# A nanobody against a clostridial HPr domain-containing protein

Target, an HPr domain-containing protein from Clostridia (possibly a single domain of it): MKIKVTLGTMQNASKLVSIAESISCDVDLCYGRYIVNAKSMLGVLSLPDFAYGELQIPVETEEKKRQILEKLDEAGLLYEKNKDQEEK

Starting nanobody: QVQLVETGGGLVQAGGSLRLSCAASGSTSGISAMGWFRQAPGKEREFVATIIVRDGTTYYADSVKGRFTISRDNGKNMVYLQMHSLKPEDTAIYYCAAESKTRGGYIRAEHYWGQGTQVTVSS

Structure prediction before any mutation:
């Protein structure tokens, strides 16, 4: 799955890393050509534009995809939901 | 490859100060961030502080904000953690860490750890 996530703060980065660590497979956070491990706090904080990134997760089921989206939504990390509120 | 070596750990009384240093060597031109983590006995390793190379931005864990300062010497590939107002809860092994981008079609970051240095804060 590929989903845009809101970053821009230490709090959002910490929430993202925590969610990523709960996922058993590799979780990449991407911005342009940059790929960082979403389970790495330094990696997430080092992205060139820290306002948002694209989370890439090799999930195969709609059930797992829905569970991950729900966690991201509850944490306030869904970029598309936030962008009309001048999210970052 | 990047090698990280921490120095400056030791025993200090509560309320005291220490300065940790981390020297990076090897292929250091790709380093995008450097920082510190710590691990207390029986606990998970936790984030402490980072400095972003491109603009010098710093981030701190809430538990150390206002007491610890991270800084970097660009010319020497050195990162420092100045610790003030130390508490027994700060007792841990402190690890230097770095993120480094690789060359190629994409820029994938790689993460490197130092060996760790012990900080002990007595009451």
């Amino acid at each position: 799955m590929k989903i845009k996530v809101t970053l821009g703060t230490m709090q959002n980065a910490s929430k993202l890393v925590s969610i990523a660590e709960s996922i058993s497979c590799d979780v990449d956070l991407c911005y342009g050509r940059y790929i960082v491990n979403a389970k790495s706090m330094l990696g997430v904080l080092s992205l060139p534009d820290f306002a948002y990134g694209e989370l890439q997760i090799p999930v195969e089921t709609e059930e797992k995809k829905r569970q991950i989206l729900e966690k991201l939504d509850e944490a306030g990390l869904l970029y598309e939901k936030n962008k009309d509120q001048e999210e970052k | 490859q990047v090698q990280l070596v921490e120095t400056g750990g030791g025993l200090v009384q509560a309320g005291g100060s220490l300065r940790l240093s981390c020297a990076a060597s090897g292929s250091t031109s790709g380093i995008s961030a450097m920082g510190w983590f710590r691990q207390a006995p029986g606990k998970e390793r936790e984030f402490v502080a980072t400095i972003i190379v491109r603009d010098g931005t710093t981030y701190y864990a809430d538990s150390v904000k206002g007491r610890f300062t991270i800084s970097r010497d660009n010319g020497k590939n050195m990162v420092y953690l100045q610790m003030h107002s130390l508490k027994p809860e700060d007792t841990a092994i402190y690890y230097c860490a770095a993120e480094s981008k690789t060359r190629g079609g994409y820029i994938r970051a790689e993460h490197y750890w130092g060996q760790g240095t012990q900080v002990t804060v007595s009451s």

The site has two parts. On the target's helices, Met10, Met41, Leu42 and Leu45 form a hydrophobic patch, bordered by Ser40, Gly43, Ser46 and Pro48. The nanobody covers it with framework residues Phe37 and Phe47, CDR2 and part of CDR3. Nearby, the target's Arg33 leads into an exposed strand, Tyr34 to Val36, whose backbone pairs with CDR3.

All structures and outcomes here come from computational prediction, not from experiment. Numbering is sequential along each chain and follows no antibody scheme. Every step places mutations in the template, the best nanobody so far, and is judged against it.

## CDR2 and the strand edge

The first step, p.Met34Tyr/p.Ile52Trp, gives a nanobody that is far less likely to bind, by the model. In the template, CDR2's Ile52 rests against target Leu45 and Ser46, while CDR1's Met34 only grazes target Leu42. The variant cannot be placed reliably, so its contacts are unknown. Either large ring could crowd the interface or disturb the nanobody itself.

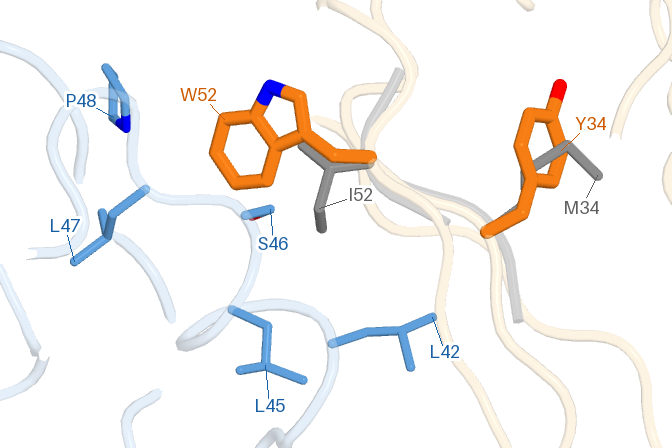
The p.Met34Tyr/p.Ile52Trp variant laid onto the template's pose near target Leu42, Leu45 and Ser46, with old side chains gray, new ones orange and target residues blue. Only one of the repeated predictions is pictured each time, with dashes for its possible hydrogen bonds; the text goes by what most predictions agree on, which may be fewer bonds.

With p.Tyr59Gly/p.Tyr106Trp, binding again becomes far less likely in the model. CDR2's Tyr59 normally covers target Met10, Leu45 and Phe50, and CDR3's Tyr106 lies on target Ile35. No dependable pose emerges. Glycine removes a whole ring from the hydrophobic patch, which is a plausible cost, but tryptophan may contribute too.

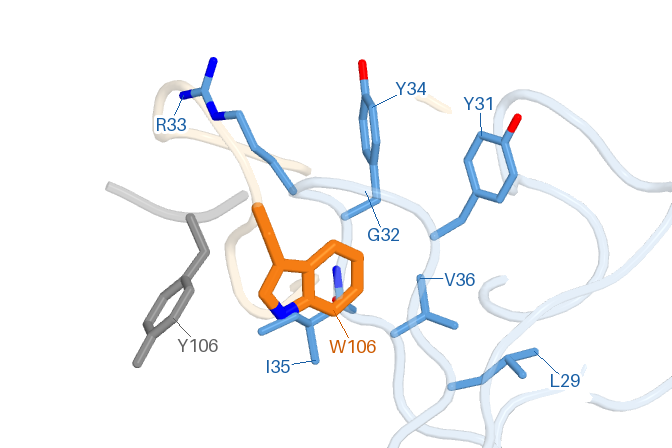
The p.Tyr106Trp mutation, laid onto the template's pose, beside target Arg33, Tyr34 and Ile35.

Next, p.Gly105Ser/p.Tyr106Arg leaves the modelled likelihood of binding about the same. Arg106 still lies against target Ile35, presumably using its aliphatic stem, so an aromatic ring seems dispensable here. Ser105 only brushes target Arg33, where glycine made a backbone hydrogen bond, and the nanobody's Thr50 loses target Leu45. The template stays.

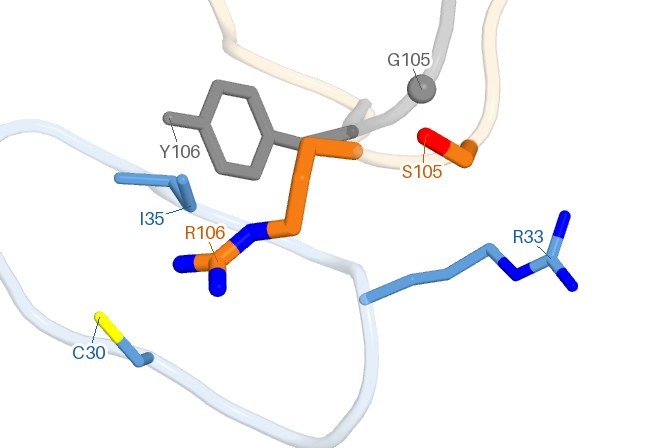
The p.Gly105Ser/p.Tyr106Arg mutations with target Cys30, Arg33 and Ile35.

The model rates p.Ile52Gln/p.Glu99Thr as less likely to bind. In the template, CDR3's Glu99 hydrogen-bonds to target Ser40 and lies over Leu42 and Gly43. Threonine is shorter, and glutamine at 52 brings an amide to target Leu45. Either might hurt, but the placement is too uncertain to tell.

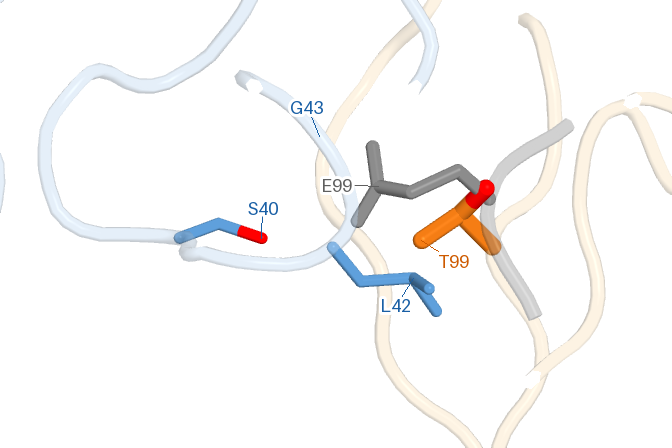
The p.Glu99Thr mutation with target Ser40, Leu42 and Gly43.

For p.Ile52Leu/p.Ile107Asn, the predicted chance of binding falls sharply. CDR3's Ile107 pairs its backbone with target Arg33 and Ile35 and sets its side chain against Tyr34. Asparagine offers less nonpolar surface there, while leucine moves the branch point of the side chain facing target Leu45. Without a trustworthy pose, the two effects cannot be separated.

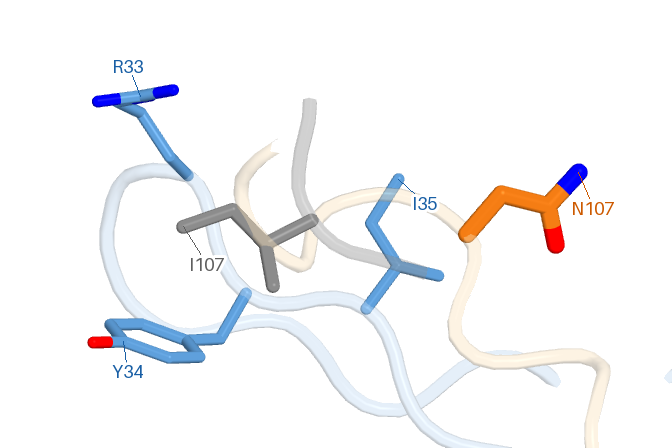
The p.Ile107Asn mutation, laid onto the template's pose, with target Arg33, Tyr34 and Ile35.

The p.Ile52Thr/p.Tyr106Phe variant is also much less likely to bind, by the model. Threonine keeps isoleucine's branching but offers target Leu45 a smaller, more polar surface. Phenylalanine removes only a hydroxyl from the ring beside target Ile35. Again the complex is poorly defined. Every substantial loss involving position 52 has had a second mutation, so its sensitivity remains a suspicion.

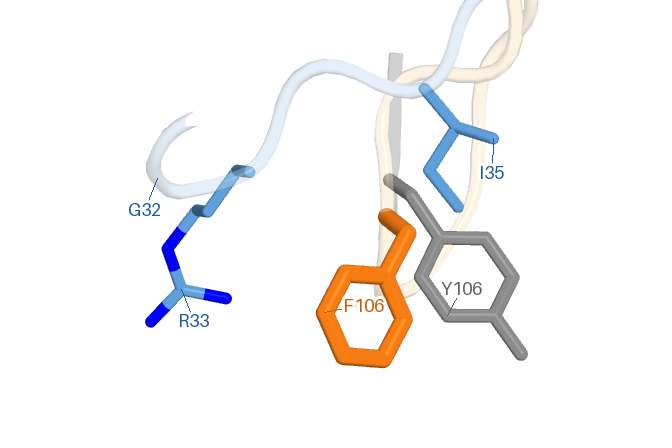
The p.Tyr106Phe mutation with target Gly32, Arg33 and Ile35.

## The base of CDR3 and target Ser40

With p.Arg108Tyr/p.His111Asp, the nanobody is more likely to bind, by the model, and this becomes the template. Position 108 trades a salt bridge with target Asp28 for ring contact with Ile35. Position 111, formerly against target Leu42, now hydrogen-bonds to Ser40, a good partner for a short carboxylate. The nanobody's Glu99 switches its hydrogen bond from target Ser40 to Ser46, and Thr50 loses target Leu45. Engaging both serines may help, though neither mutation is tested alone.

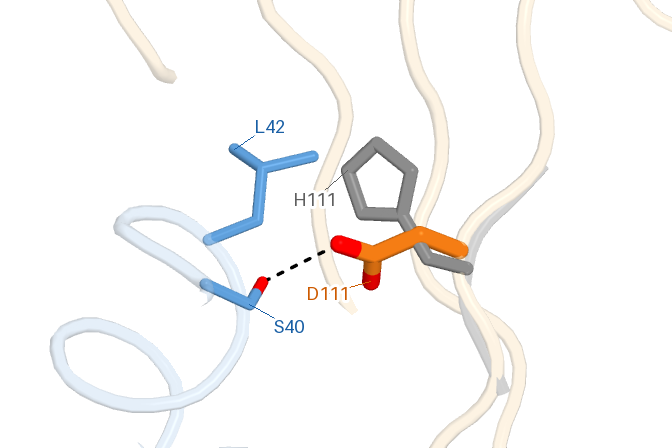
The p.His111Asp mutation with target Ser40 and Leu42.

Introducing p.Gly35Ser/p.Glu99Asp lowers the modelled likelihood of binding. Asp99 still touches target Leu42 but lacks glutamate's hydrogen bonds to Ser46 and the Gly43 backbone, perhaps leaving its charge poorly satisfied. CDR1's Ser35 skims target Leu42, just as glycine did. In CDR2, Thr50 loses target Leu42 and Ile52 loses target Ser46.

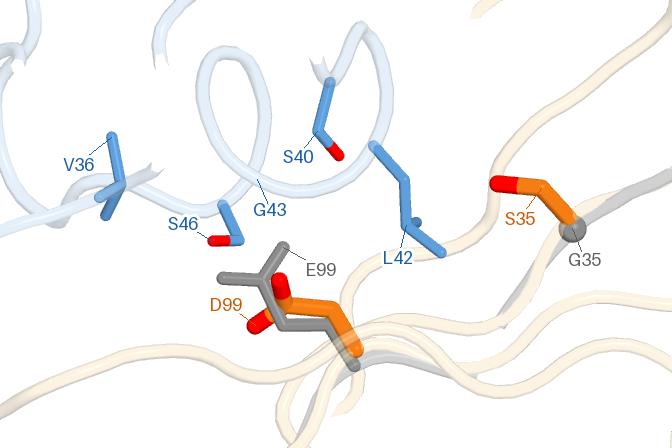
The p.Gly35Ser/p.Glu99Asp mutations with target Ser40, Leu42, Gly43 and Ser46.

The p.Ala33Thr/p.Glu99Thr step likewise makes binding less likely in the model. CDR1's Thr33 meets target Leu42 more fully than alanine did. Thr99 keeps its contact with that leucine but forfeits the same hydrogen bonds as aspartate, and the nanobody's Ile52 again leaves target Ser46. These shared losses may explain both results.

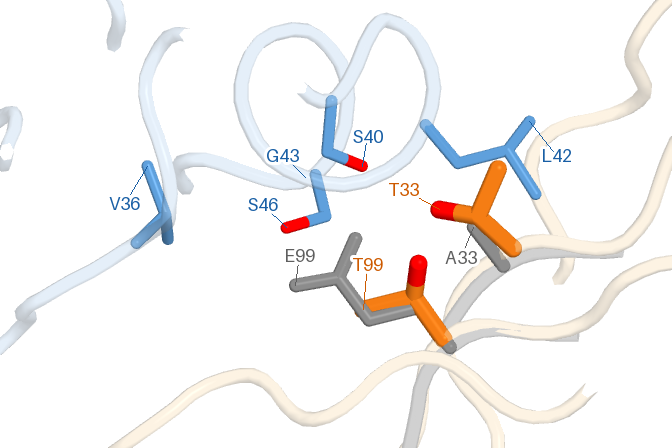
The p.Ala33Thr/p.Glu99Thr mutations with target Val36, Leu42, Gly43 and Ser46.

## The helical patch and the neighboring strand

The model finds p.Thr50Ile/p.Lys101Phe more likely to bind, and both mutations are carried forward. CDR2's Ile50 reaches target Met41 as well as Leu42, putting hydrocarbon where threonine had a hydroxyl. CDR3's Phe101 gives up lysine's hydrogen bond to the target Ser46 backbone and sets its ring against Tyr34 and Ser46. The nanobody's Arg54 gains side-chain contact with target Pro48, although Phe47, Ile52 and Glu99 lose contacts with target Leu45, Ser46 and Gly43, respectively. Better burial of nonpolar surface by the pair is a reasonable explanation.

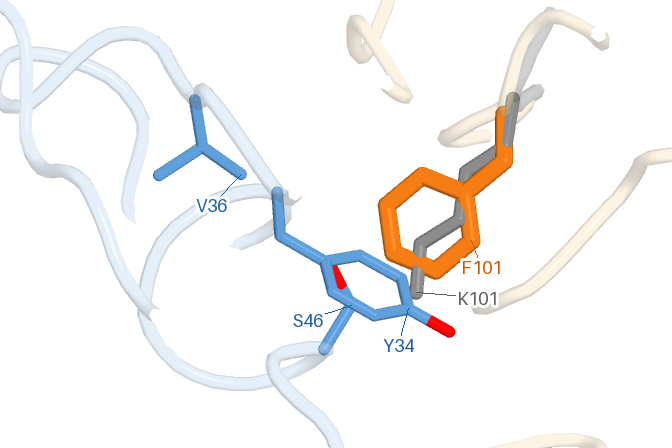
The p.Lys101Phe mutation with target Tyr34, Val36 and Ser46.

After p.Ile107Asn/p.Tyr108Arg, binding is about as likely as before in the model, and the template is kept. Asn107 retains the backbone pairing with target Ile35 but loses the Arg33 hydrogen bond and the Tyr34 contact. Arg108 restores the salt bridge to target Asp28 while touching Ile35, which may offset these and a few peripheral losses. Asparagine is thus tolerated here, hinting that Leu52 contributed to the earlier drop, although the background differs.

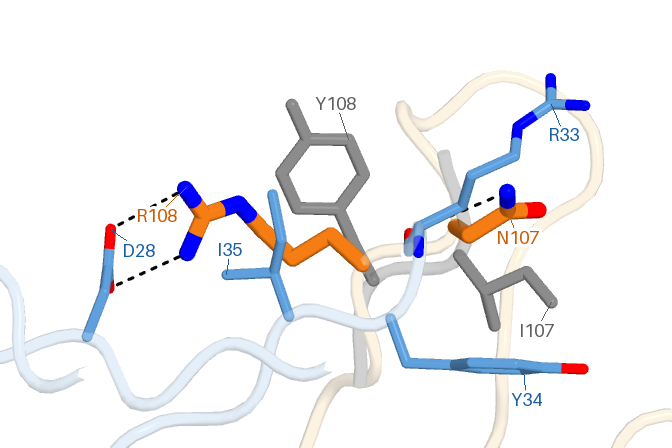
The p.Ile107Asn/p.Tyr108Arg mutations with target Asp28, Arg33, Tyr34 and Ile35.

The p.Ser32Met/p.Tyr59Phe nanobody is less likely to bind, by the model. Phe59 touches target Met10 and Leu45 just as tyrosine does. CDR1's Ser32 lay at the fringe of target Ser46, whereas methionine finds no consistent partner. The nanobody's Ile52 loses target Leu45, which may matter more than Phe101 gaining target Val36.

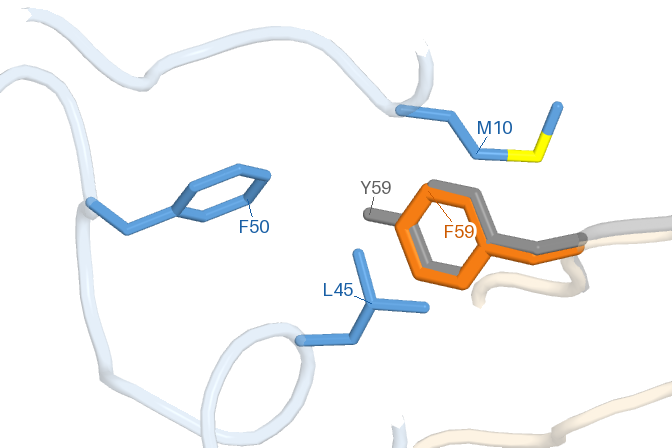
The p.Tyr59Phe mutation with target Met10, Leu45 and Phe50.

A steep fall in the predicted chance of binding follows p.Ala98Asp/p.Tyr106Phe. CDR3's Ala98 sits just within reach of target Leu42, and Tyr106 lies against target Arg33 and Ile35. The variant has no reliable placement. A charge at the loop's base could be costly, but Phe106 has now featured in two large drops and cannot be cleared.

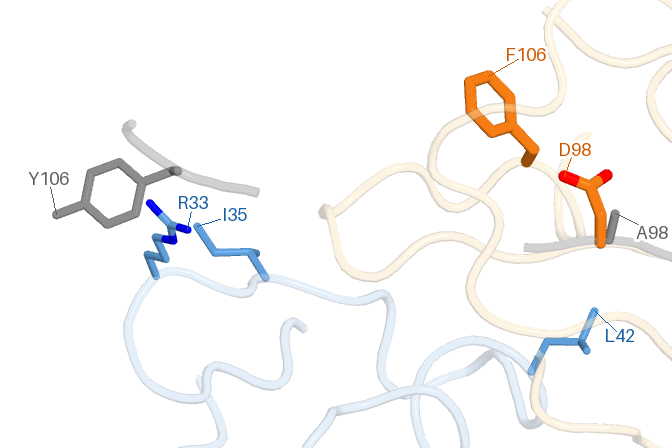
The p.Ala98Asp/p.Tyr106Phe variant laid onto the template's pose, with target Arg33, Ile35 and Leu42.

With p.Tyr59Val/p.Ala98Leu, the model considers binding less likely. Val59 still reaches target Met10 and Leu45, and Leu98 remains marginal to target Leu42 despite its size. The nanobody's Ile50 gains target Leu45, but Phe47 loses target Met10 and Arg54 loses its hydrogen bond to the target Pro48 backbone. Valine may cover this end of the patch less well than tyrosine.

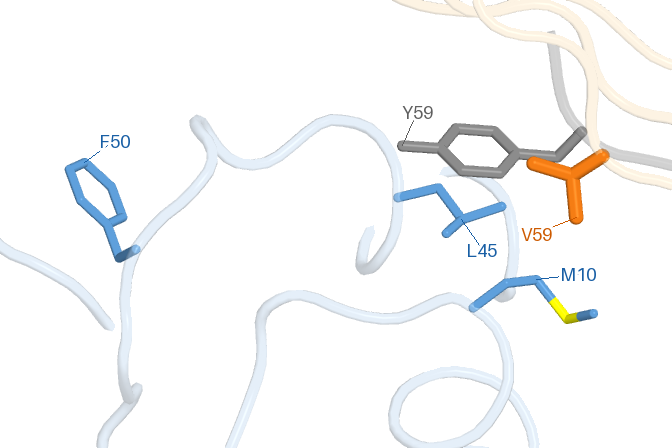
The p.Tyr59Val mutation with target Met10, Leu45 and Phe50.

## Around target Ser46 and Pro48

The p.Ser32Val/p.Gly104Lys step reduces the modelled likelihood of binding. Val32, like serine, only skirts target Ser46. CDR3's Gly104 had slight contact with target Arg33, and lysine keeps no lasting contact at all. These small differences do not explain the result, though replacing glycine could restrict the loop's shape.

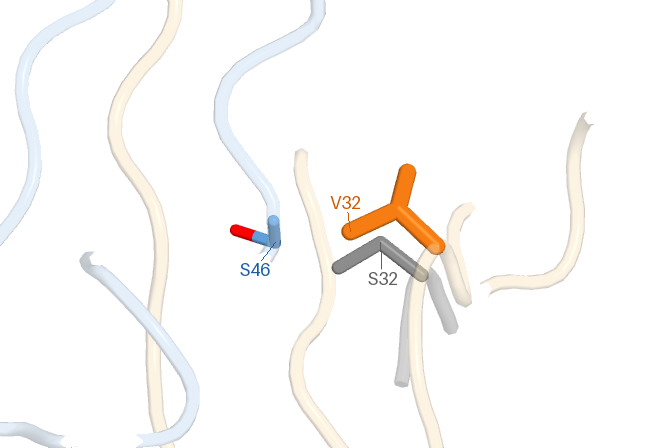
The p.Ser32Val mutation with target Ser46.

The p.Glu99Asn/p.Ala109Gly variant is more likely to bind, by the model, and takes over as the template. Asn99 keeps target Leu42 but leaves Gly43. Gly109 preserves the backbone pairing with target Ile35 while giving up alanine's contact with Val36. The gains appear elsewhere: the nanobody's Ser32 hydrogen-bonds to target Ser46, Ile50 reaches target Leu45, and Phe101 reaches target Val36.

Removing the methyl group may let the surfaces settle together, and a neutral amide may suit the leucine's surroundings. Neither idea is isolated. Threonine at 99 is also neutral and accompanied losses on earlier templates, so charge alone is no explanation.

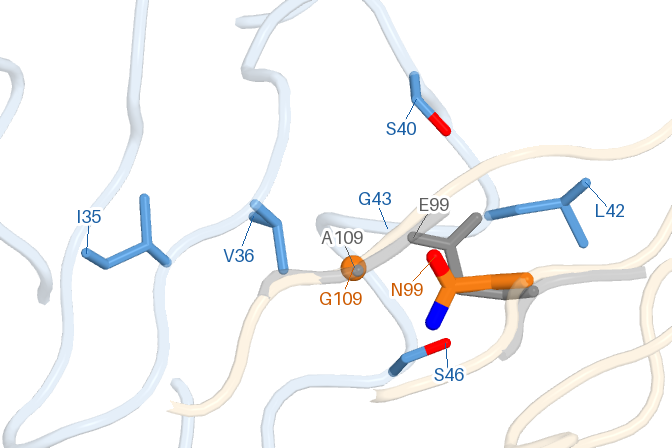
The p.Glu99Asn/p.Ala109Gly mutations with target Ile35, Val36, Leu42, Gly43 and Ser46.

For p.Ile52Asn/p.Arg54Asp, the model makes binding less likely. Asn52 replaces nonpolar contact with target Leu45 by a hydrogen bond to its backbone. Asp54 has no stable partner, whereas arginine's long chain lay against target Pro48. The nanobody's Asn99 gains target Ser46 and Asp111 loses target Leu42. The new hydrogen bond apparently does not repay the lost nonpolar contacts.

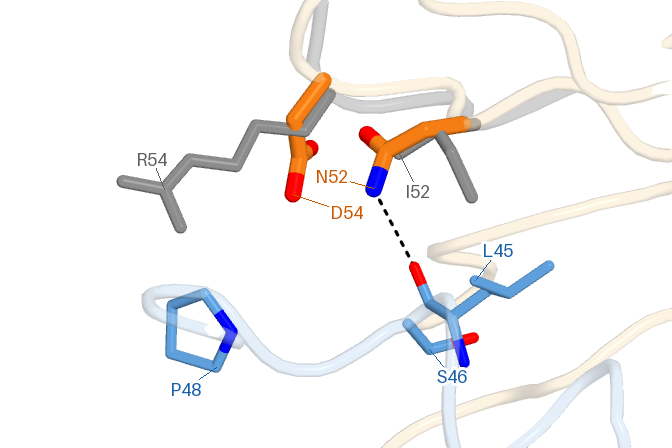
The p.Ile52Asn/p.Arg54Asp mutations with target Leu45, Ser46 and Pro48.

## The whole interface

The best design carries p.Thr50Ile/p.Glu99Asn/p.Lys101Phe/p.Arg108Tyr/p.Ala109Gly/p.His111Asp. By the model, it is far more likely to bind than the starting nanobody, although its predicted interface is only moderately confident.

Final nanobody: QVQLVETGGGLVQAGGSLRLSCAASGSTSGISAMGWFRQAPGKEREFVAIIIVRDGTTYYADSVKGRFTISRDNGKNMVYLQMHSLKPEDTAIYYCAANSFTRGGYIYGEDYWGQGTQVTVSS

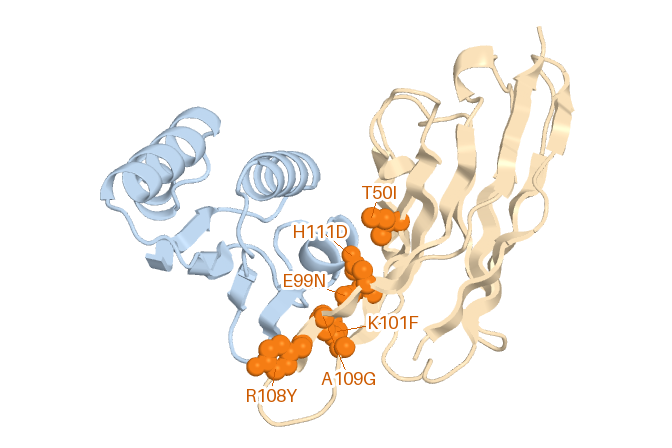
The final complex, with the target pale blue, the nanobody pale orange and side chains that differ from the start as orange spheres.

The predictions favor nonpolar cover over the target's Met10, Met41, Leu42 and Leu45. The nanobody supplies it through aromatic Phe37, Phe47 and Tyr59 and branched Ile50 and Ile52, with Arg54 extending to target Pro48. Every variant replacing Ile52 or Tyr59 fares worse, though always with a second mutation present.

Along the target's strand, they favor backbone pairing from nanobody positions 107 and 109, with glycine at 109 and a ring at 101 spanning target Tyr34, Val36 and Ser46. Tyrosine or arginine can serve at 106 and 108, beside target Ile35. At the patch's rim, small polar side chains suit the best model: Asp111 for target Ser40, Ser32 for target Ser46, and Asn99 beside target Leu42.

With the caveat that all changes come in pairs, the predictions argue against phenylalanine or tryptophan at nanobody position 106, hydrophobic replacements for Ser32, aspartate or leucine at 98, threonine or aspartate at 99, and trading CDR2's nonpolar contacts for polar ones.